Engineer: The target is a radical SAM protein from Bacillaceae, and the sequence may be only one domain of it.
Target sequence: METYFVHDKRLGIDIPRLEYDWDSYTEKDQSAILLRWEEIRGTIPDRVKELEGKINDKLSELNEEENFEKSCTLNDEISELASCINDLWIYFRTNEELTSKPHR
Starting binder, a minibinder of 78 residues: SKEEAIRALEARIRTPKIMADKFEEIIEEIEEEEEEEEGEEEGEEEERMIELMEAVVDILRQSAEQLEMIIERLKRLE

Predicted structure:
């Protein structure tokens, strides 16, 4: 299974990475890949909740911060975490076929 | 310079506002899909997702408000 997935450190989940067209995999491999991806997708809501907690903590820090540069840094971190949440929701809502993941 | 700091802040304010607007559009699209579909089930996970996205929108808007307050302090000759 590790050969079909790569860990995305930014998102905190494993993302499918297939070297060949979907149809070139055996039915056994296809079933295993789909099952694993379903397991990973099932963890996305919990991961989003974890990131929302981090954003909320950083907002609390921002509300108390008086230093201009630190305020900018906190805002940048909040924006990056929100971007991660957006990407996770795309994976969760849009169940793209594994065969349609373009290499661009 | 104080003017350069204000410009940097004004540029940074746009990011969380744009992201909040984007998230609100996604929420509205989901709610419109629910209206078109009369189904009642399968709403628990979607409702959880909507609630989480609404929380993120609120946080993004609060972040922008904090930056606006900092800008106002800088403009008042700080």

Analyst: Everything here is computed: a structure prediction model supplies both the poses and the interface score that ranks each edit, and no assay has measured any of it.

Engineer: The first step makes two edits in the binder's helix 2, L52F and I59R. How do they do?

Analyst: The pair scores below the starting design, which stays the current lead. Leu52 packs against the target's Val48 and Lys49, and Ile59 sits among Ile55, Asn56 and Leu59. The model places neither replacement with confidence. Arginine brings charge to a largely greasy pocket, which probably hurts, but the two edits can't be separated.

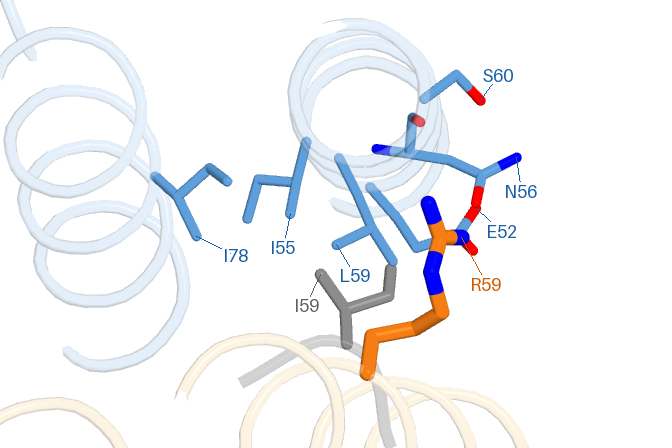
Close-up of I59R laid onto the earlier design's pose, with the old side chain gray, the new one orange and target residues including Ile55, Asn56 and Leu59 blue. In every panel, a dashed line is a polar contact in that particular model; the description keeps to bonds found in a majority of the models.

Engineer: Further along helix 2, this step is L67Y alone. What changes?

Analyst: Predicted affinity falls, so the edit is dropped. Leu67 rests against the target's Asn75, whereas the tyrosine has no reliable predicted position there. A likely reason is size: the larger ring may not fit where leucine does.

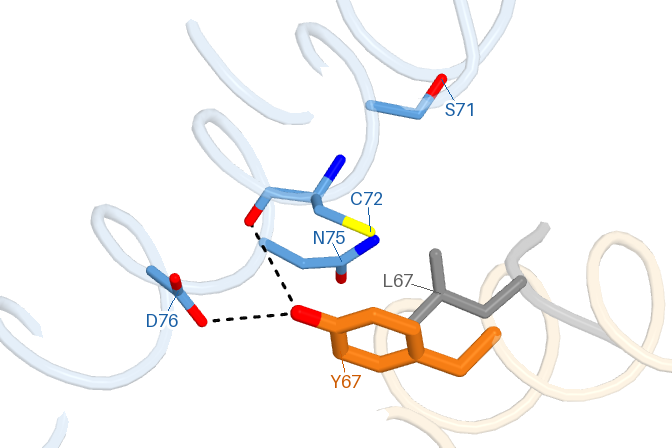
Close-up of L67Y, with the target's Ser71, Cys72, Asn75 and Asp76.

Engineer: Now A55S, also in helix 2. Does one added hydroxyl matter?

Analyst: It outperforms the starting design in silico and becomes the current lead. Ala55 only packs against the target's Glu52. Ser55 keeps that contact and adds a hydrogen bond to the same glutamate, which probably accounts for the gain. Lys22, in helix 1, also picks up a contact with Asn86.

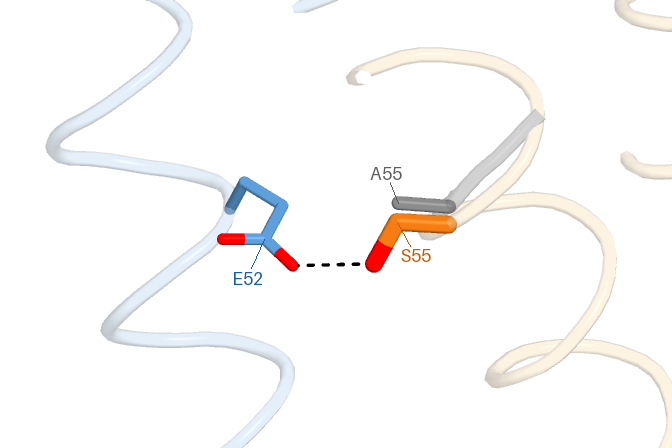
Close-up of A55S beside the target's Glu52.

Engineer: With Ser55 in place, the step is Q66E, near the end of helix 2. What does swapping amide for acid do?

Analyst: The variant ranks lower than the current lead, which is unchanged. Gln66 packs on the target's Leu62 and Asn63 and hydrogen-bonds to Asn63. Glu66 keeps the packing but loses the hydrogen bond, a plausible cause of the drop. The contact between Lys22 and Asn86 goes too.

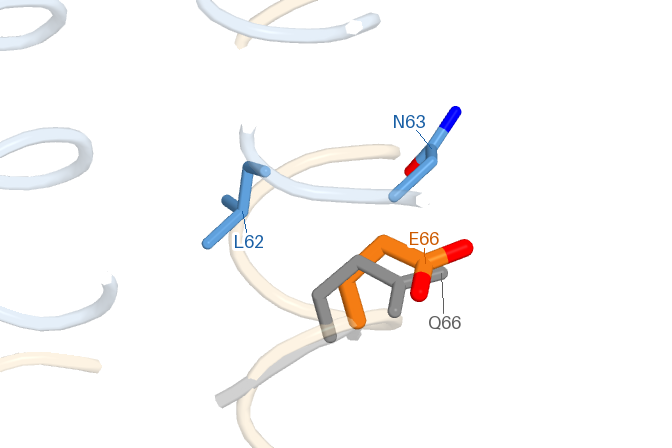
Close-up of Q66E, with the target's Leu62 and Asn63.

Engineer: Three edits come together here: M19A and I30M in helix 1, and S63G in helix 2. Where does that leave the design?

Analyst: It is expected to be a weaker binder than the current lead, so none of the three is kept. Met19 covers the target's Ala82 and Ser83, while Ala19 has no steady contact. Met30 stays on Trp89, just as Ile30 did. Gly63 gives up Ser63's hydrogen bond to Asn75 for a faint touch on Leu59 and Leu62, and Gln66 loses its bond to Asn63. Alanine is probably too short to fill methionine's place, though the trio doesn't prove which edit costs most.

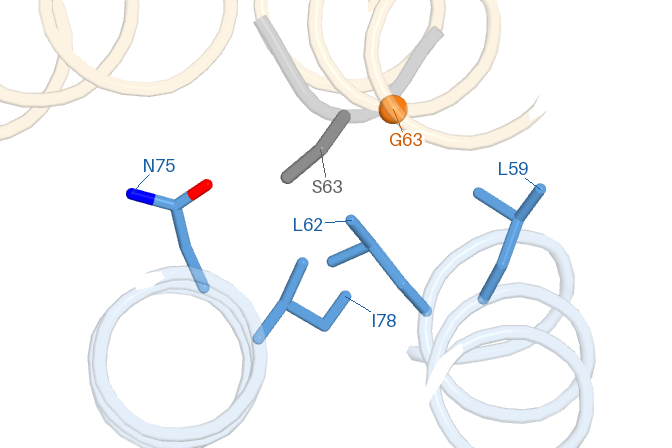
Close-up of S63G, with the target's Leu59, Leu62, Asn75 and Ile78.

Engineer: Back in helix 1, L9F is paired with E33R. The second reverses a charge. What happens?

Analyst: The score barely moves, and the current lead stays. Phe9 packs on the target's Phe68 and Cys72, as Leu9 does. Glu33 forms a salt bridge with Arg93, and Arg33 has no steady contact, as expected when two positive charges meet. Two contacts elsewhere also disappear. Why these losses cost nothing overall isn't clear from the contacts; the phenylalanine may compensate, but the pair can't show it.

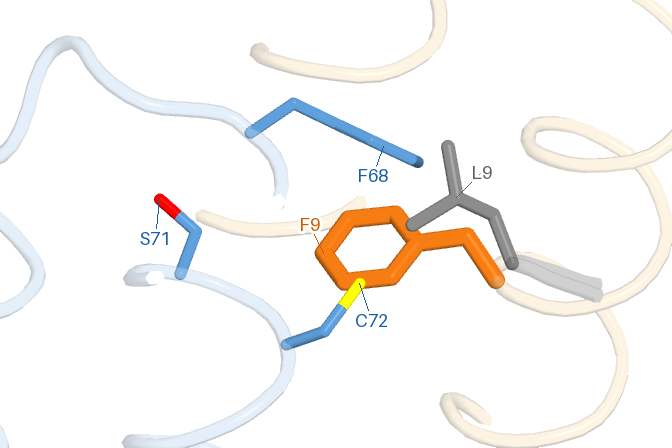
Close-up of L9F, with the target's Phe68, Ser71 and Cys72.

Engineer: A single edit now, M53K, in the middle of helix 2. How does lysine fare?

Analyst: It scores far below the current lead and is rejected. Met53 packs against the target's Trp89, but the model can't settle on a position for Lys53. The likely reason is that a charged side chain pays a high price for being buried beside a large aromatic ring.

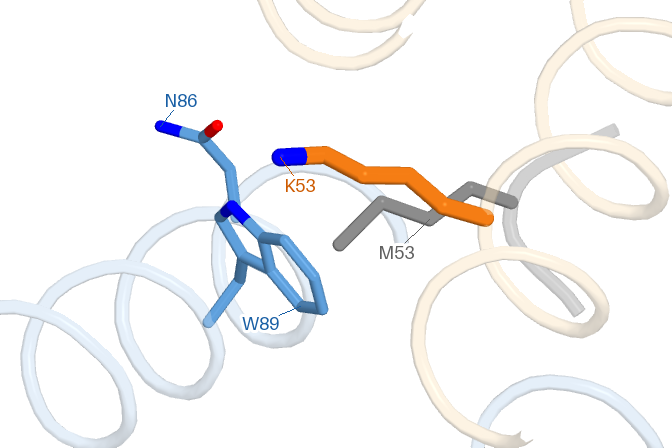
Close-up of M53K, with the target's Asn86 and Trp89.

Engineer: Across from that, in helix 1, the step is I26Y. What does the ring do?

Analyst: Predicted affinity rises by a large margin, and Tyr26 joins Ser55 in the current lead. Ile26 touches only the target's Trp89. Tyr26 keeps that contact, packs on Asn86 and hydrogen-bonds to it. Its mix of aromatic surface and polar hydroxyl probably suits this tryptophan and asparagine pair. Arg12, Ile30 and Arg48 gain contacts as well, although Lys22 loses Asn86 and Gln66 loses its hydrogen bond.

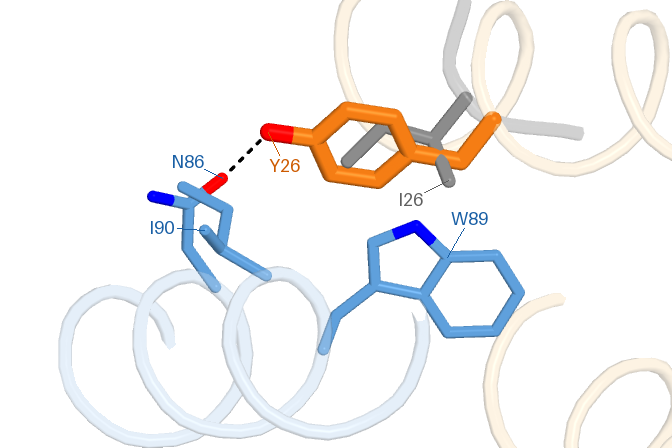
Close-up of I26Y, with the target's Asn86, Trp89 and Ile90.

Engineer: Next come M19F in helix 1 and S63A in helix 2, together. What is the result?

Analyst: The pair ranks higher than the current lead, and both edits are carried forward. Phe19 holds Met19's contacts with the target's Ala82 and Ser83 and reaches Asn86 too. Ala63 gives up the hydrogen bond to Asn75 and only grazes Leu59, Leu62 and Ile78. Thr15, Met53 and Ile59 each gain a contact. The larger ring at 19 is the likelier source of the gain, but that remains an inference from a pair.

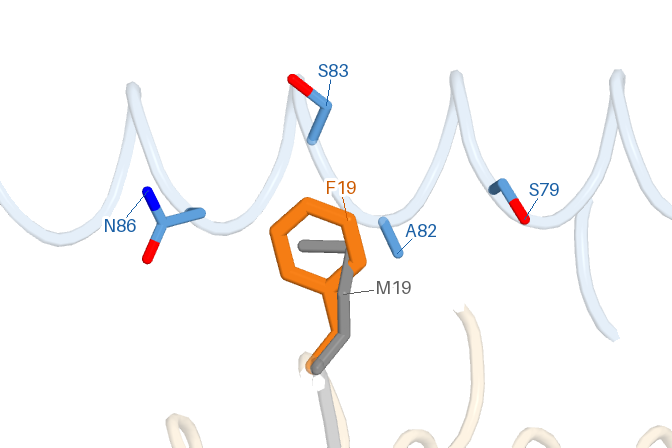
Close-up of M19F, with the target's Ser79, Ala82, Ser83 and Asn86.

Engineer: Two more in helix 1: P16Y and K22T. Does a tyrosine help here as well?

Analyst: No, the pair underperforms the current lead badly in silico, and neither edit is kept. Pro16 only brushes the target's Asn75 and Ser79. Tyr16 packs on Asn75, Ile78 and Ser79 and hydrogen-bonds to Asn75, while residue 22 grazes Asn86 before and after. Against those gains, Leu9 and Arg12 lose Cys72, and Arg12's backbone loses its hydrogen bond to Asn75. The bulky ring may disturb its neighbors, but the contacts don't really explain so large a fall.

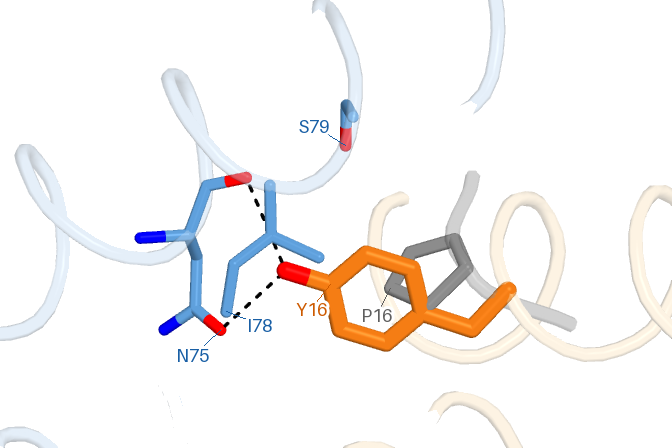
Close-up of P16Y, with the target's Asn75, Ile78 and Ser79.

Engineer: This step combines A5R and I30M in helix 1 with M53L in helix 2. How does the trio do?

Analyst: It is expected to be a stronger binder than the current lead, and all three edits are adopted. Ala5 packs on the target's Phe68; Arg5 does too, and adds a salt bridge to Glu69. Met30 keeps Ile30's contacts with Trp89 and Arg93. Leu53 sits more loosely against Ile85 and Trp89 than Met53 did, and two other contacts are lost. The new pairing of opposite charges is the clearest candidate for the gain, though it isn't tested alone.

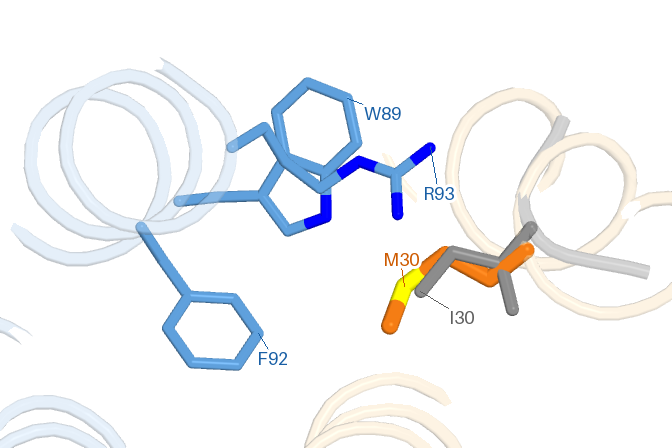
Close-up of I30M, with the target's Trp89, Phe92 and Arg93.

Engineer: From that lead, the step is F23Y in helix 1 with R48M and M49F in helix 2. What is the verdict?

Analyst: The trio ranks much lower, so the current lead stands. Tyr23 loses Phe23's packing on the target's Ala82 but hydrogen-bonds to the backbone of Ala82 and Asn86. Met48 drops Arg48's salt bridge to Asp46 and its packing on Pro45. Phe49 lets go of Pro45 and gains Trp89. With gains and losses this mixed, the contacts don't account for the size of the drop, or say which edit drives it.

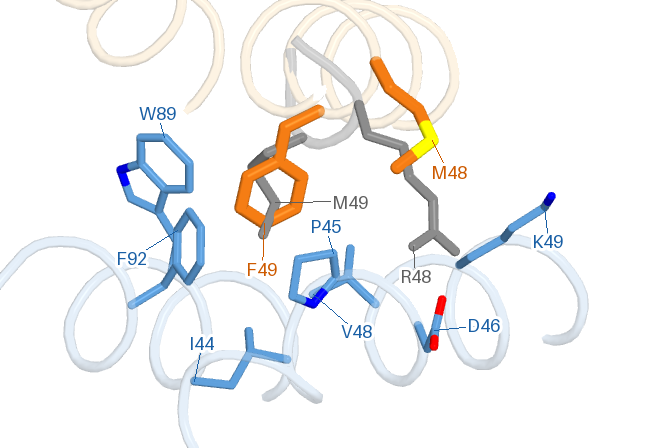
Close-up of M49F and R48M, with target residues including Pro45, Asp46, Val48, Trp89 and Phe92.

Engineer: Position 48 comes up again, as R48S, along with Q66P. Both are in helix 2. Any difference?

Analyst: Essentially none: the score matches the current lead's, which is retained. Ser48 loses the same salt bridge to Asp46, while Pro66 still packs on Leu62 and Asn63. Met49, Leu53 and Leu67 gain contacts that may offset the loss. So losing Arg48's salt bridge is probably not enough, by itself, to explain the previous step's fall.

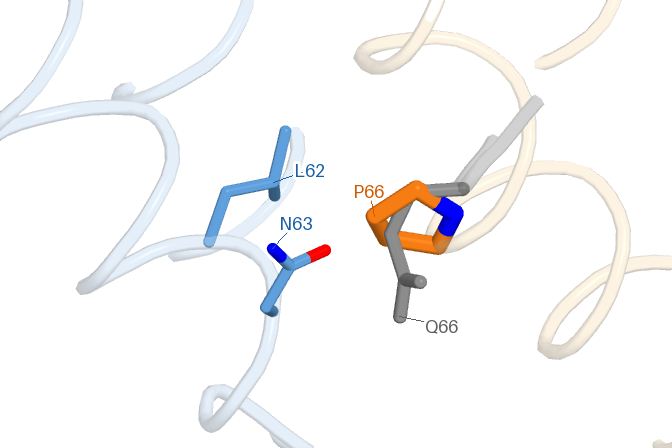
Close-up of Q66P, with the target's Leu62 and Asn63.

Engineer: What about E41G, in the loop between the helices?

Analyst: Predicted affinity holds steady, and the current lead is unchanged. Neither Glu41 nor Gly41 has a steady contact with the target, which fits the flat result.

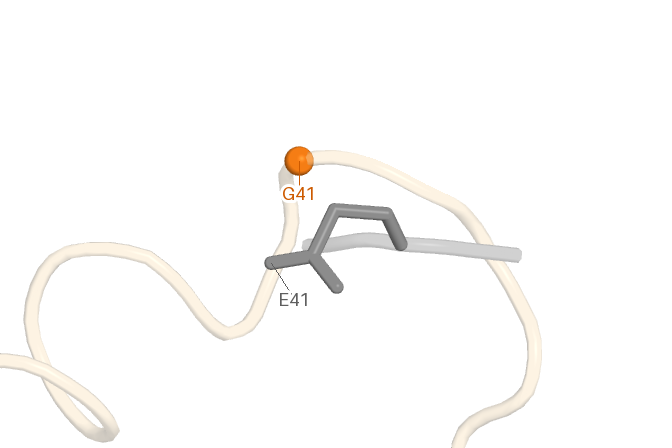
Close-up of E41G, with no target residue close enough to be drawn.

Engineer: Then E10Q in helix 1, together with M49L in helix 2?

Analyst: This pair scores level with the current lead and isn't adopted. Residue 10 has no steady target contact in either form. Leu49 keeps Met49's packing on the target's Val48 and Phe92, trading Pro45 for Trp89. One greasy side chain replaces another, so a small effect is unsurprising.

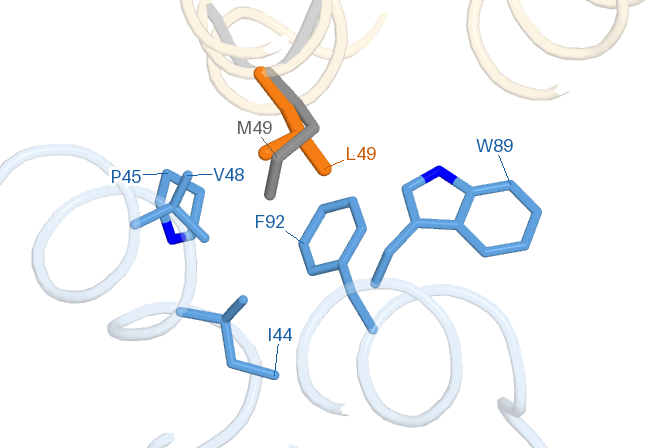
Close-up of M49L, made alongside E10Q, with target residues including Pro45, Val48, Trp89 and Phe92.

Engineer: And M49L without E10Q?

Analyst: Again there is no real change, and the current lead stays. Leu49 makes the same trade of Pro45 for Trp89, and Leu52 gains a contact with Glu52. Leucine and methionine look interchangeable here.

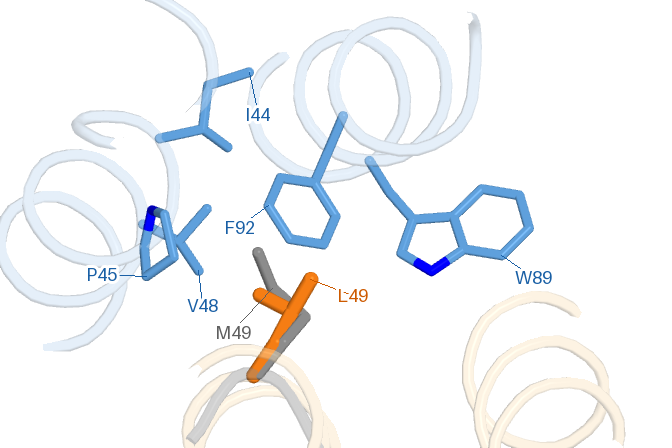
Close-up of M49L as a single edit, with target residues including Pro45, Val48, Trp89 and Phe92.

Engineer: Which design comes out on top overall?

Analyst: The one carrying A5R, M19F, I26Y, I30M, M53L, A55S and S63A. It scores far above the starting design.
Best design: SKEERIRALEARIRTPKIFADKFEEYIEEMEEEEEEEEGEEEGEEEERMIELLESVVDILRQAAEQLEMIIERLKRLE

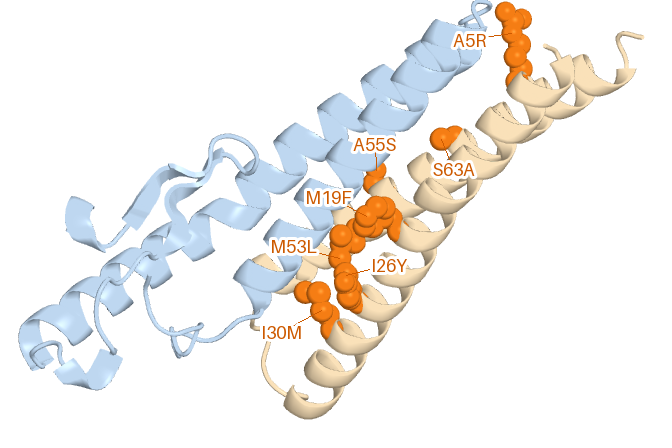
The whole final complex, target pale blue and binder pale orange, with side chains that differ from the start shown as orange spheres.

Engineer: So what does this target want from a binder?

Analyst: The predictions favor two helices with a greasy core and polar groups placed where they find partners. The clearest lesson is at position 26, where tyrosine meets the target's Trp89 and Asn86. Position 55 favors a small hydrogen-bonding residue, serine, beside Glu52.

Position 19 seems to want bulk against Ala82 and Ser83: phenylalanine arrived in a winning pair, alanine in a losing trio. Position 53 should stay nonpolar near Trp89, since lysine is strongly disfavored. Position 49 accepts methionine or leucine. Leucine is preferred to tyrosine at 67, and glutamine to glutamate at 66. Isoleucine at 59 looks better than arginine, though that comes from a paired edit.

Charge is a softer guide. Arg5 opposite Glu69 came with a gain, but the salt bridges from Glu33 to Arg93 and from Arg48 to Asp46 were each lost in a pair that scored level. They look reasonable to keep, not essential.

What to avoid is burying charge near Trp89, and judging an edit by its own new contacts alone. Tyr16 gained several, yet its pair fell far behind.